# Fitting a nanobody to a hydrophobic strand with charged edges

This site on a DUF3052 family protein from Chloroflexota posed a mixed chemical problem: nonpolar side chains and exposed backbone lay between loops carrying arginine, lysine and aspartate. Covering such a surface strips water from polar groups as well as greasy ones.

Target sequence: MDNPLAKKLLIRSGSRLLVRNAPPGYLEKLEPLPDGVQLLTTVEGTFDVVLLFVHNKAEVDALALESTLAARRGGVVWLIYPKKSQNAQTDINRDTGWEVLWDAGWVGIAIVAIDDAWAALRFRPASDVKRSPNSTLR

Starting nanobody: QVQLQESGGGLVQPGGSLRLSCAASGSISWNFQIGWYRQAPGKQREPVAISIGFSYLEYAEPVKGRFTISRDNAQNKVYLQMNSLKPEDTAVYYCWLRDLLSGRESWGQGTQVTVSS

In silico complex, binder last:
Amino acid sequence: MDNPLAKKLLIRSGSRLLVRNAPPGYLEKLEPLPDGVQLLTTVEGTFDVVLLFVHNKAEVDALALESTLAARRGGVVWLIYPKKSQNAQTDINRDTGWEVLWDAGWVGIAIVAIDDAWAALRFRPASDVKRSPNSTLR
Amino acid sequence: QVQLQESGGGLVQPGGSLRLSCAASGSISWNFQIGWYRQAPGKQREPVAISIGFSYLEYAEPVKGRFTISRDNAQNKVYLQMNSLKPEDTAVYYCWLRDLLSGRESWGQGTQVTVSS
Repeated sequence: MDNPLAKKLLIRSGSRLLVRNAPPGYLEKLEPLPDGVQLLTTVEGTFDVVLLFVHNKAEVDALALESTLAARRGGVVWLIYPKKSQNAQTDINRDTGWEVLWDAGWVGIAIVAIDDAWAALRFRPASDVKRSPNSTLR
Repeated sequence: QVQLQESGGGLVQPGGSLRLSCAASGSISWNFQIGWYRQAPGKQREPVAISIGFSYLEYAEPVKGRFTISRDNAQNKVYLQMNSLKPEDTAVYYCWLRDLLSGRESWGQGTQVTVSS
């Protein structure tokens, strides 16, 4: 029986999964993973799914770009940050602190609650974002 | 709940210019997609310009090279610079915003642009 969180984070069977900067003990909370998932905590080659935990903007600035570039073309990238209830001192939220990614051409396209403490924000290249439904632009 | 209000429309001669502005009632970020649509009498509303993220811009073919979409997130404003206007550009122009994280869209009430000699 796979952990429901794996479906929420789009972690499929056989995926290469990168988890960076996770809080102590959090890797256990991801189990059980789908069959054949290879979980790494360092960037080695490319990954189908990337989870990067960040507590504040300094960590976004230091870690986010390398982590997003570790995802394969079309891969899934999650930036996981504390909810205000978890860290009232944080200087990031859903709309603030992502300048390093925005400047590199990435935008947030989905947000999910992982648990009471953490939210996950999915980033994709802006060129891959679905346009307005009735748009005739190319 | 972002509310949008356009301004800057009016009557202009062919070849003239107008700058449309759109004020958003709340904070916008680069996780918001922005756009301008227009609707001429008797026609369906159509996209004119869409901006996604910092540098991704798309324009309808009839306006390429003449119209420029831009934004000022600090002032919660979206703009459409319209140059070399033609009678075919006559329409009500609508500001549009999509919160990419929720998929929620907002529309302005529209501003009339009339290009006539």

Nothing here was measured: the structures were predicted, and each substitution's effect was inferred from the computed interface. Numbering is sequential along each chain, with no antibody scheme. Each design changed the template, meaning the best design up to that point.

## CDR2 and CDR3 around the central strand

Changing binder Phe54 to Leu, in CDR2, was predicted to improve binding. Phenylalanine had only grazed target Trp102, whereas leucine rested against Asp103 in the same helix. A smaller, nonaromatic side chain may have been easier to accommodate there. This design became the template.

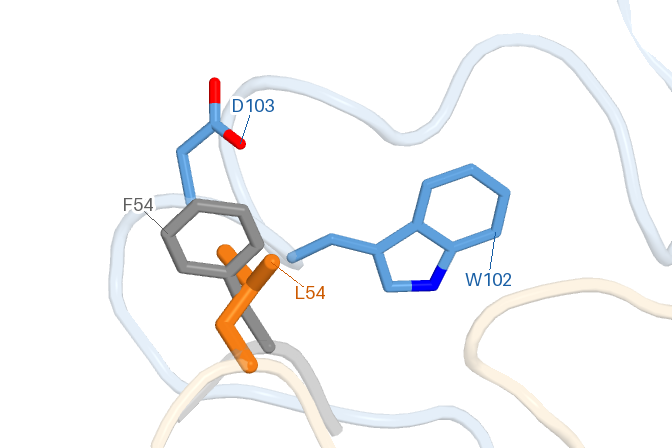
Phe54 to Leu, with the old side chain gray, the new one orange, and target Trp102 and Asp103 blue. Throughout, dashed lines are the polar contacts of just the one model drawn; the text follows the consensus of the predictions, so the two can differ.

Asp99 to Tyr, in CDR3, was strongly disfavored by the calculation and was dropped. Aspartate had formed a salt bridge with target Arg94, while neutral tyrosine found no steady partner. Binder Asn31 also lost its hydrogen bond to the Arg94 backbone, among other shifts, suggesting that the charge pair helped position neighboring contacts.

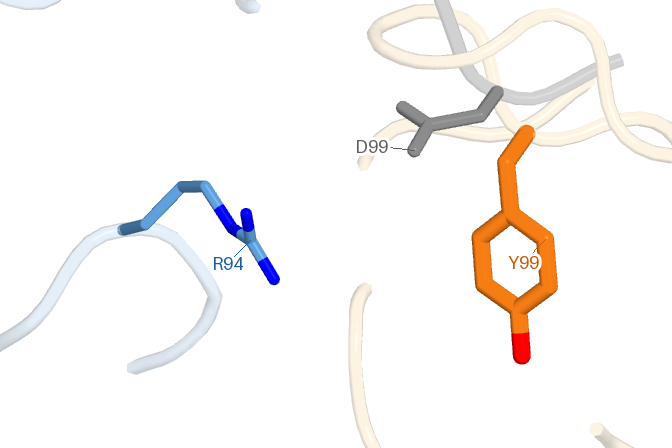
Asp99 to Tyr beside target Arg94.

With Ile52 to Val, in CDR2, predicted affinity was essentially unchanged. Both side chains lay against target Ala126 and Val129, so isoleucine's extra carbon appeared dispensable. The template kept Ile52.

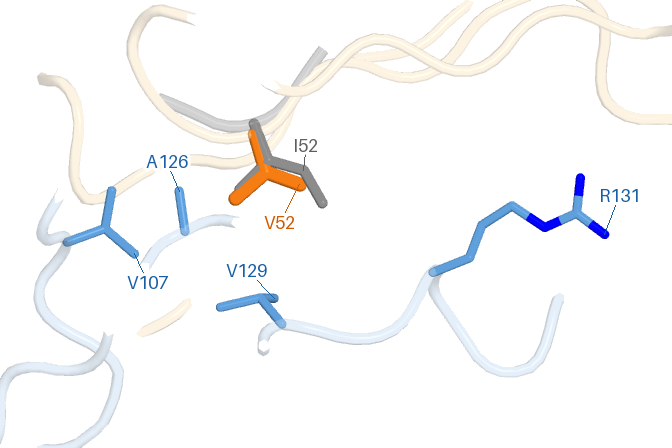
Ile52 to Val with target Val107, Ala126, Val129 and Arg131.

## CDR3 on the hydrophobic strand

Leu100 to Lys was expected to give a much weaker binder. Leucine had covered target Val107, and with lysine the nanobody could not be placed reliably. A likely reason was the cost of pressing a charged amine against a nonpolar surface.

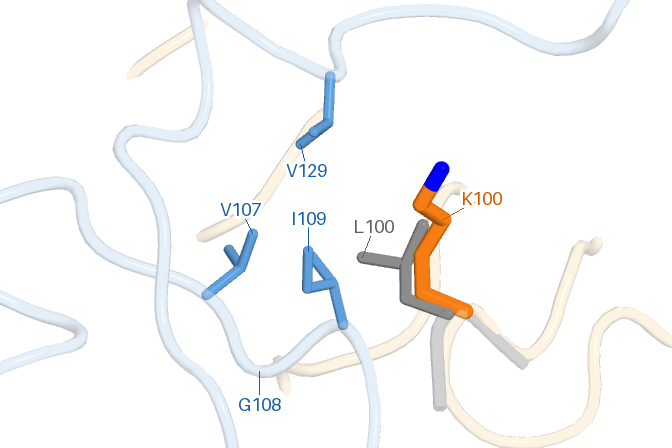
Leu100 to Lys near target Val107, Gly108, Ile109 and Val129.

Leu100 to Asn decreased predicted affinity. Asparagine touched target Ile109 instead of Val107. Contacts shifted elsewhere too: binder Gln33 gained a hydrogen bond to the target Lys130 backbone, while binder Ser29 left target Trp102. Together with lysine, this suggested that the position needed a hydrophobic side chain, and Leu100 stayed.

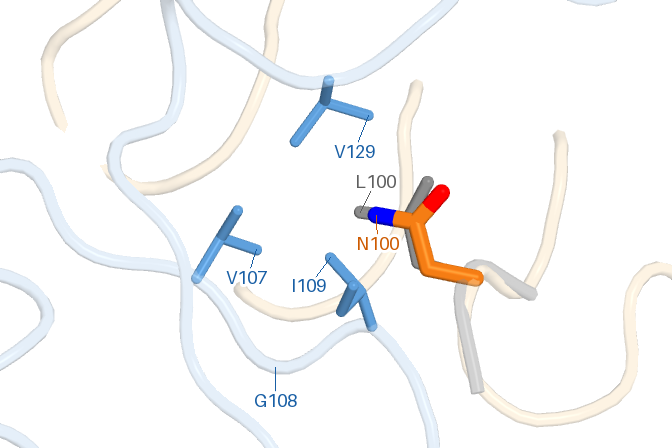
Leu100 to Asn near target Val107, Gly108, Ile109 and Val129.

Leu101 to Gly was predicted to impair binding severely. Leucine had reached target Arg94, Gly108, Ile109, Ala110 and Leu121, and without it no dependable binding arrangement emerged. Glycine presumably left that surface unfilled and may also have loosened the loop. The template was unchanged.

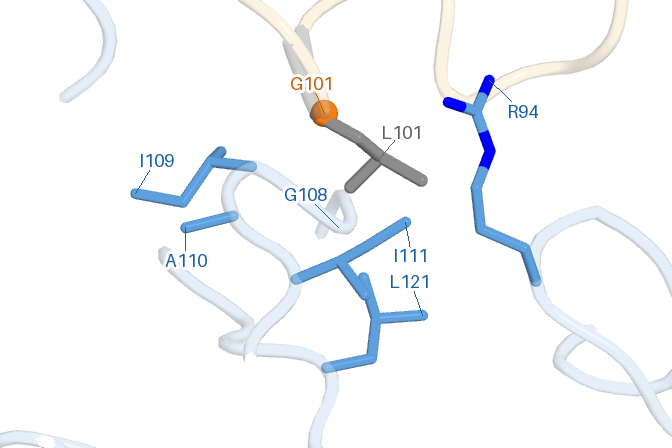
Leu101 to Gly among target Arg94, Gly108 through Ile111, and Leu121.

## The flanking loop and helix

The calculation heavily disfavored Gln33 to Asp, in CDR1. Glutamine had only brushed target Lys130, Arg131 and Ser132, yet the aspartate design had no well-defined placement and was discarded. An acid might seem suited to that basic loop, and the contacts did not explain the result.

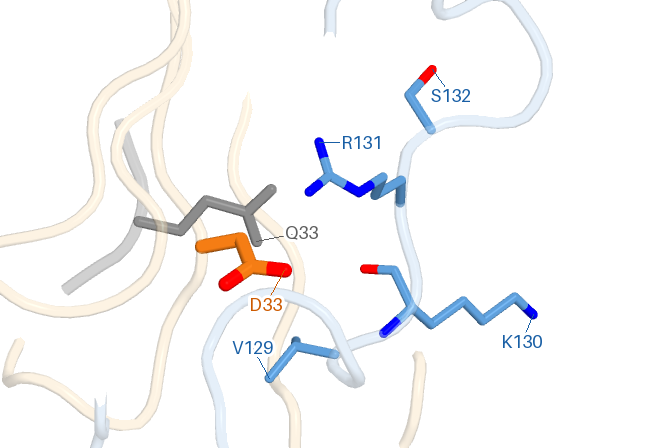
Gln33 to Asp alongside target Val129, Lys130, Arg131 and Ser132.

Leu54 to Trp lowered predicted affinity sharply. Leucine had sat against target Asp103, whereas tryptophan left the complex uncertain. As with the original phenylalanine, an aromatic ring was perhaps too bulky beside this helix. Leu54 was retained.

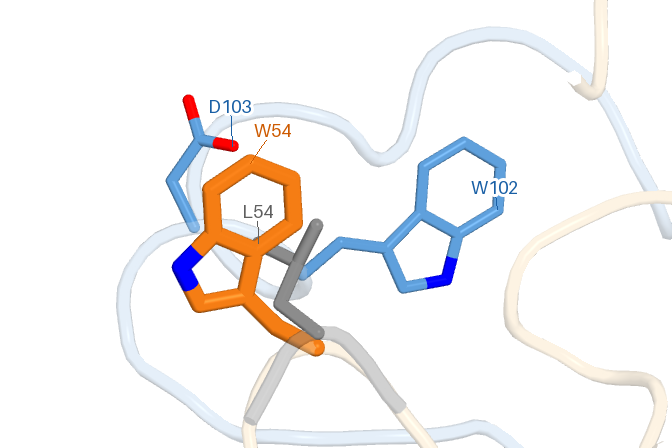
Leu54 to Trp beside target Trp102 and Asp103.

## The strand surface and the Arg131 edge

Leu101 to Ile was expected to make a stronger binder. Isoleucine kept all of leucine's partners and added target Ile111, while neighboring binder Leu100 gained contact with target Ile109. The two residues are isomers, so branching nearer the backbone probably gave a better fit. Ile101 joined Leu54 in the template.

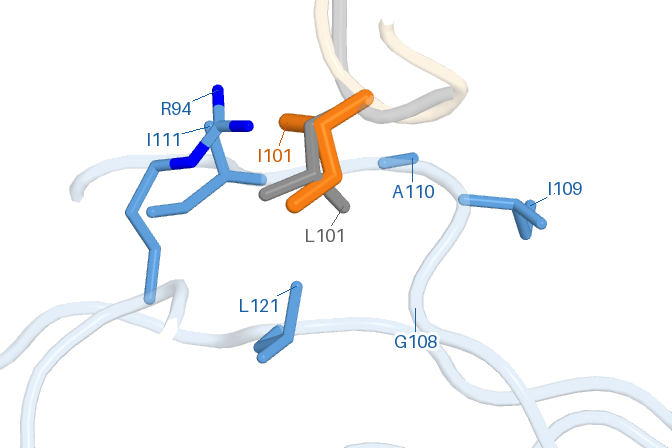
Leu101 to Ile among target Arg94, Gly108 through Ile111, and Leu121.

Tyr56 to Leu, in CDR2, increased predicted affinity. In the template, tyrosine had leaned on target Arg131 and hydrogen bonded to it; leucine instead settled against the helical residues Ala126 and Ser127. Compact packing may have been worth more than a hydrogen bond that water could also supply. Leu56 was carried forward.

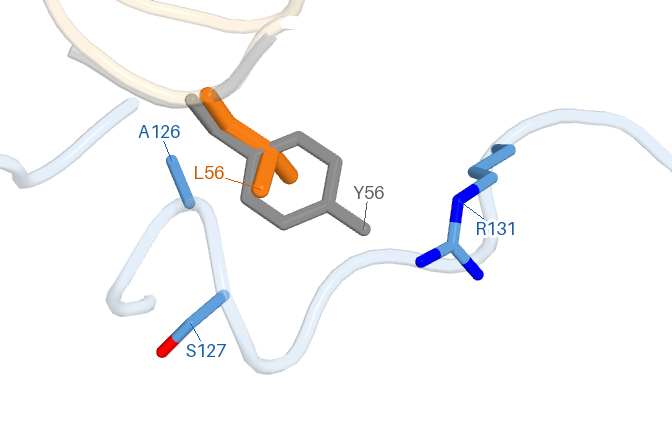
Tyr56 to Leu with target Ala126, Ser127 and Arg131.

Glu58 to Asp, also in CDR2, made no appreciable difference to predicted binding. Glutamate had both lain along target Arg131 and formed a salt bridge with it. The shorter aspartate lost the packing but paired with target Arg131 and Arg138, apparently an even trade. Glu58 remained.

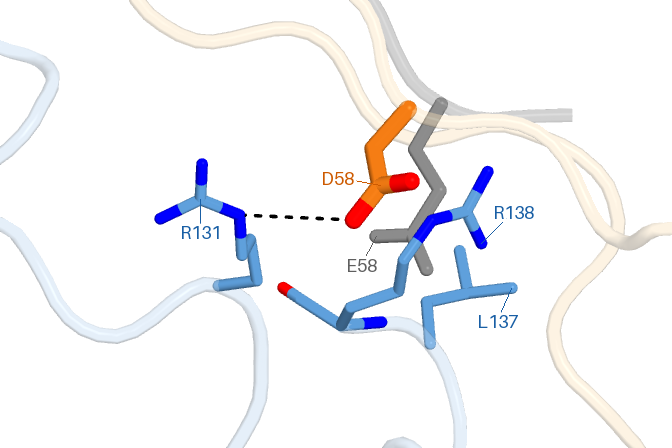
Glu58 to Asp near target Arg131, Leu137 and Arg138.

## Around target Arg94 and Trp102

Asn31 to Gln, in CDR1, was predicted to weaken binding greatly and was not kept. Asparagine had hydrogen bonded to target Trp102 and to the backbones of Arg94 and Gly108. Glutamine preserved the Trp102 and Gly108 contacts but lost Arg94, and binder Ile52 and Leu100 parted from target Arg131 and Ile109, respectively. The longer side chain probably put the amide out of register.

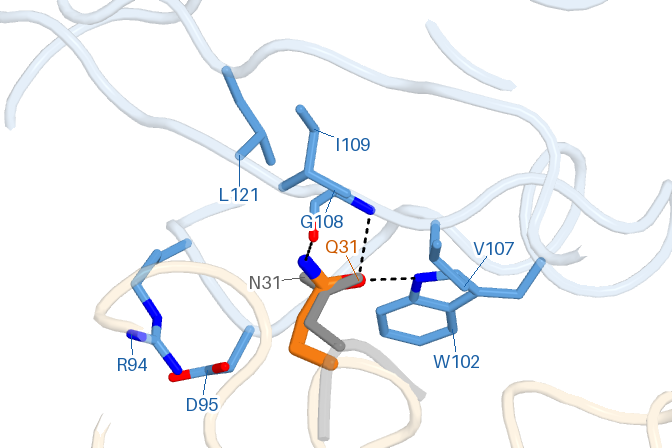
Asn31 to Gln amid target residues including Arg94, Trp102 and Gly108.

The calculation was indifferent to Leu54 to Ala. In this template leucine contacted target Trp102 and Asp103, while alanine scarcely reached Trp102. Avoiding bulk therefore seemed to matter more here than making those contacts. The template kept leucine.

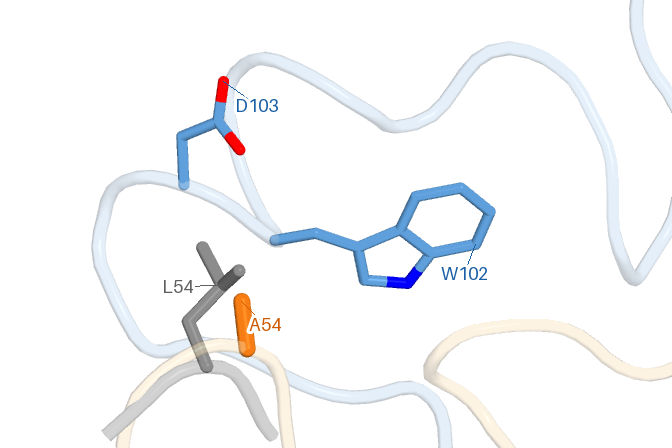
Leu54 to Ala beside target Trp102 and Asp103.

Ile101 to Met was expected to yield a weaker binder, so Ile101 stayed. Methionine touched the same target residues, including Ile111, and contacts alone did not account for the difference. Its flexible, unbranched chain may have fitted less snugly or cost more to immobilize.

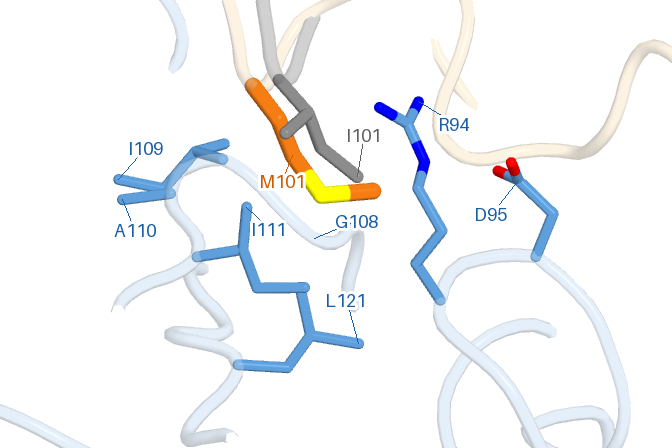
Ile101 to Met among target residues including Arg94, Ile109, Ile111 and Leu121.

Ser29 to Asp, in CDR1, caused a large fall in predicted affinity and was set aside. Serine had hydrogen bonded to target Asp95 and nestled against Trp102; with aspartate, no convincing complex was modelled. Replacing a hydrogen bond donor with a negative charge probably set up repulsion with Asp95.

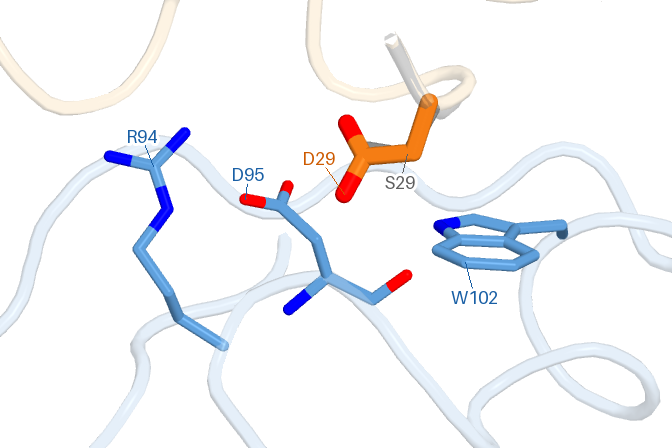
Ser29 to Asp, laid onto the template's pose, with target Arg94, Asp95 and Trp102.

## The interface as a whole

The best design combined Phe54 to Leu, Tyr56 to Leu and Leu101 to Ile. It was expected to be a much stronger binder than the starting nanobody, and its interface was modelled with confidence.

Final sequence: QVQLQESGGGLVQPGGSLRLSCAASGSISWNFQIGWYRQAPGKQREPVAISIGLSLLEYAEPVKGRFTISRDNAQNKVYLQMNSLKPEDTAVYYCWLRDLISGRESWGQGTQVTVSS

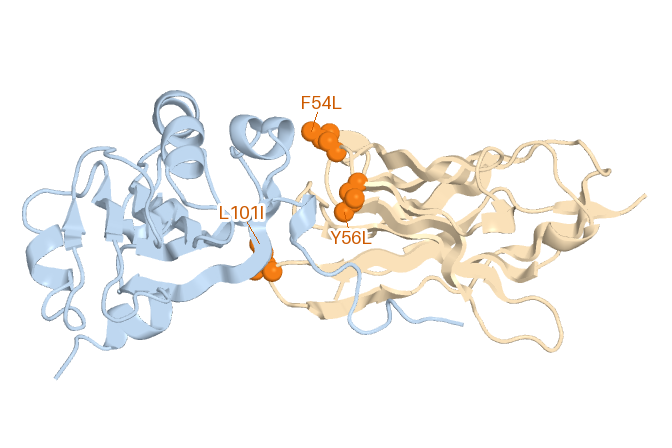
The final complex, with the target pale blue, the binder pale orange and the side chains that differ from the start as orange spheres.

The predictions favored a branched, hydrophobic CDR3 center over the target strand from Val107 to Ile111: leucine at binder position 100 and, best of those tried, isoleucine at 101. Around it they favored closely matched polar partners, with binder Ser29 facing target Asp95, binder Asn31 linking target backbone and Trp102, and binder Asp99 paired with target Arg94.

CDR2 appeared more tolerant. The calculation preferred leucine to tyrosine at 56, and accepted isoleucine or valine at 52, leucine or alanine at 54, and either acid at 58. The choices it argued against were polar or charged residues at 100, glycine or methionine at 101, aromatic bulk at 54, a longer amide at 31, tyrosine in place of the acid at 99, and aspartate at 29 or 33.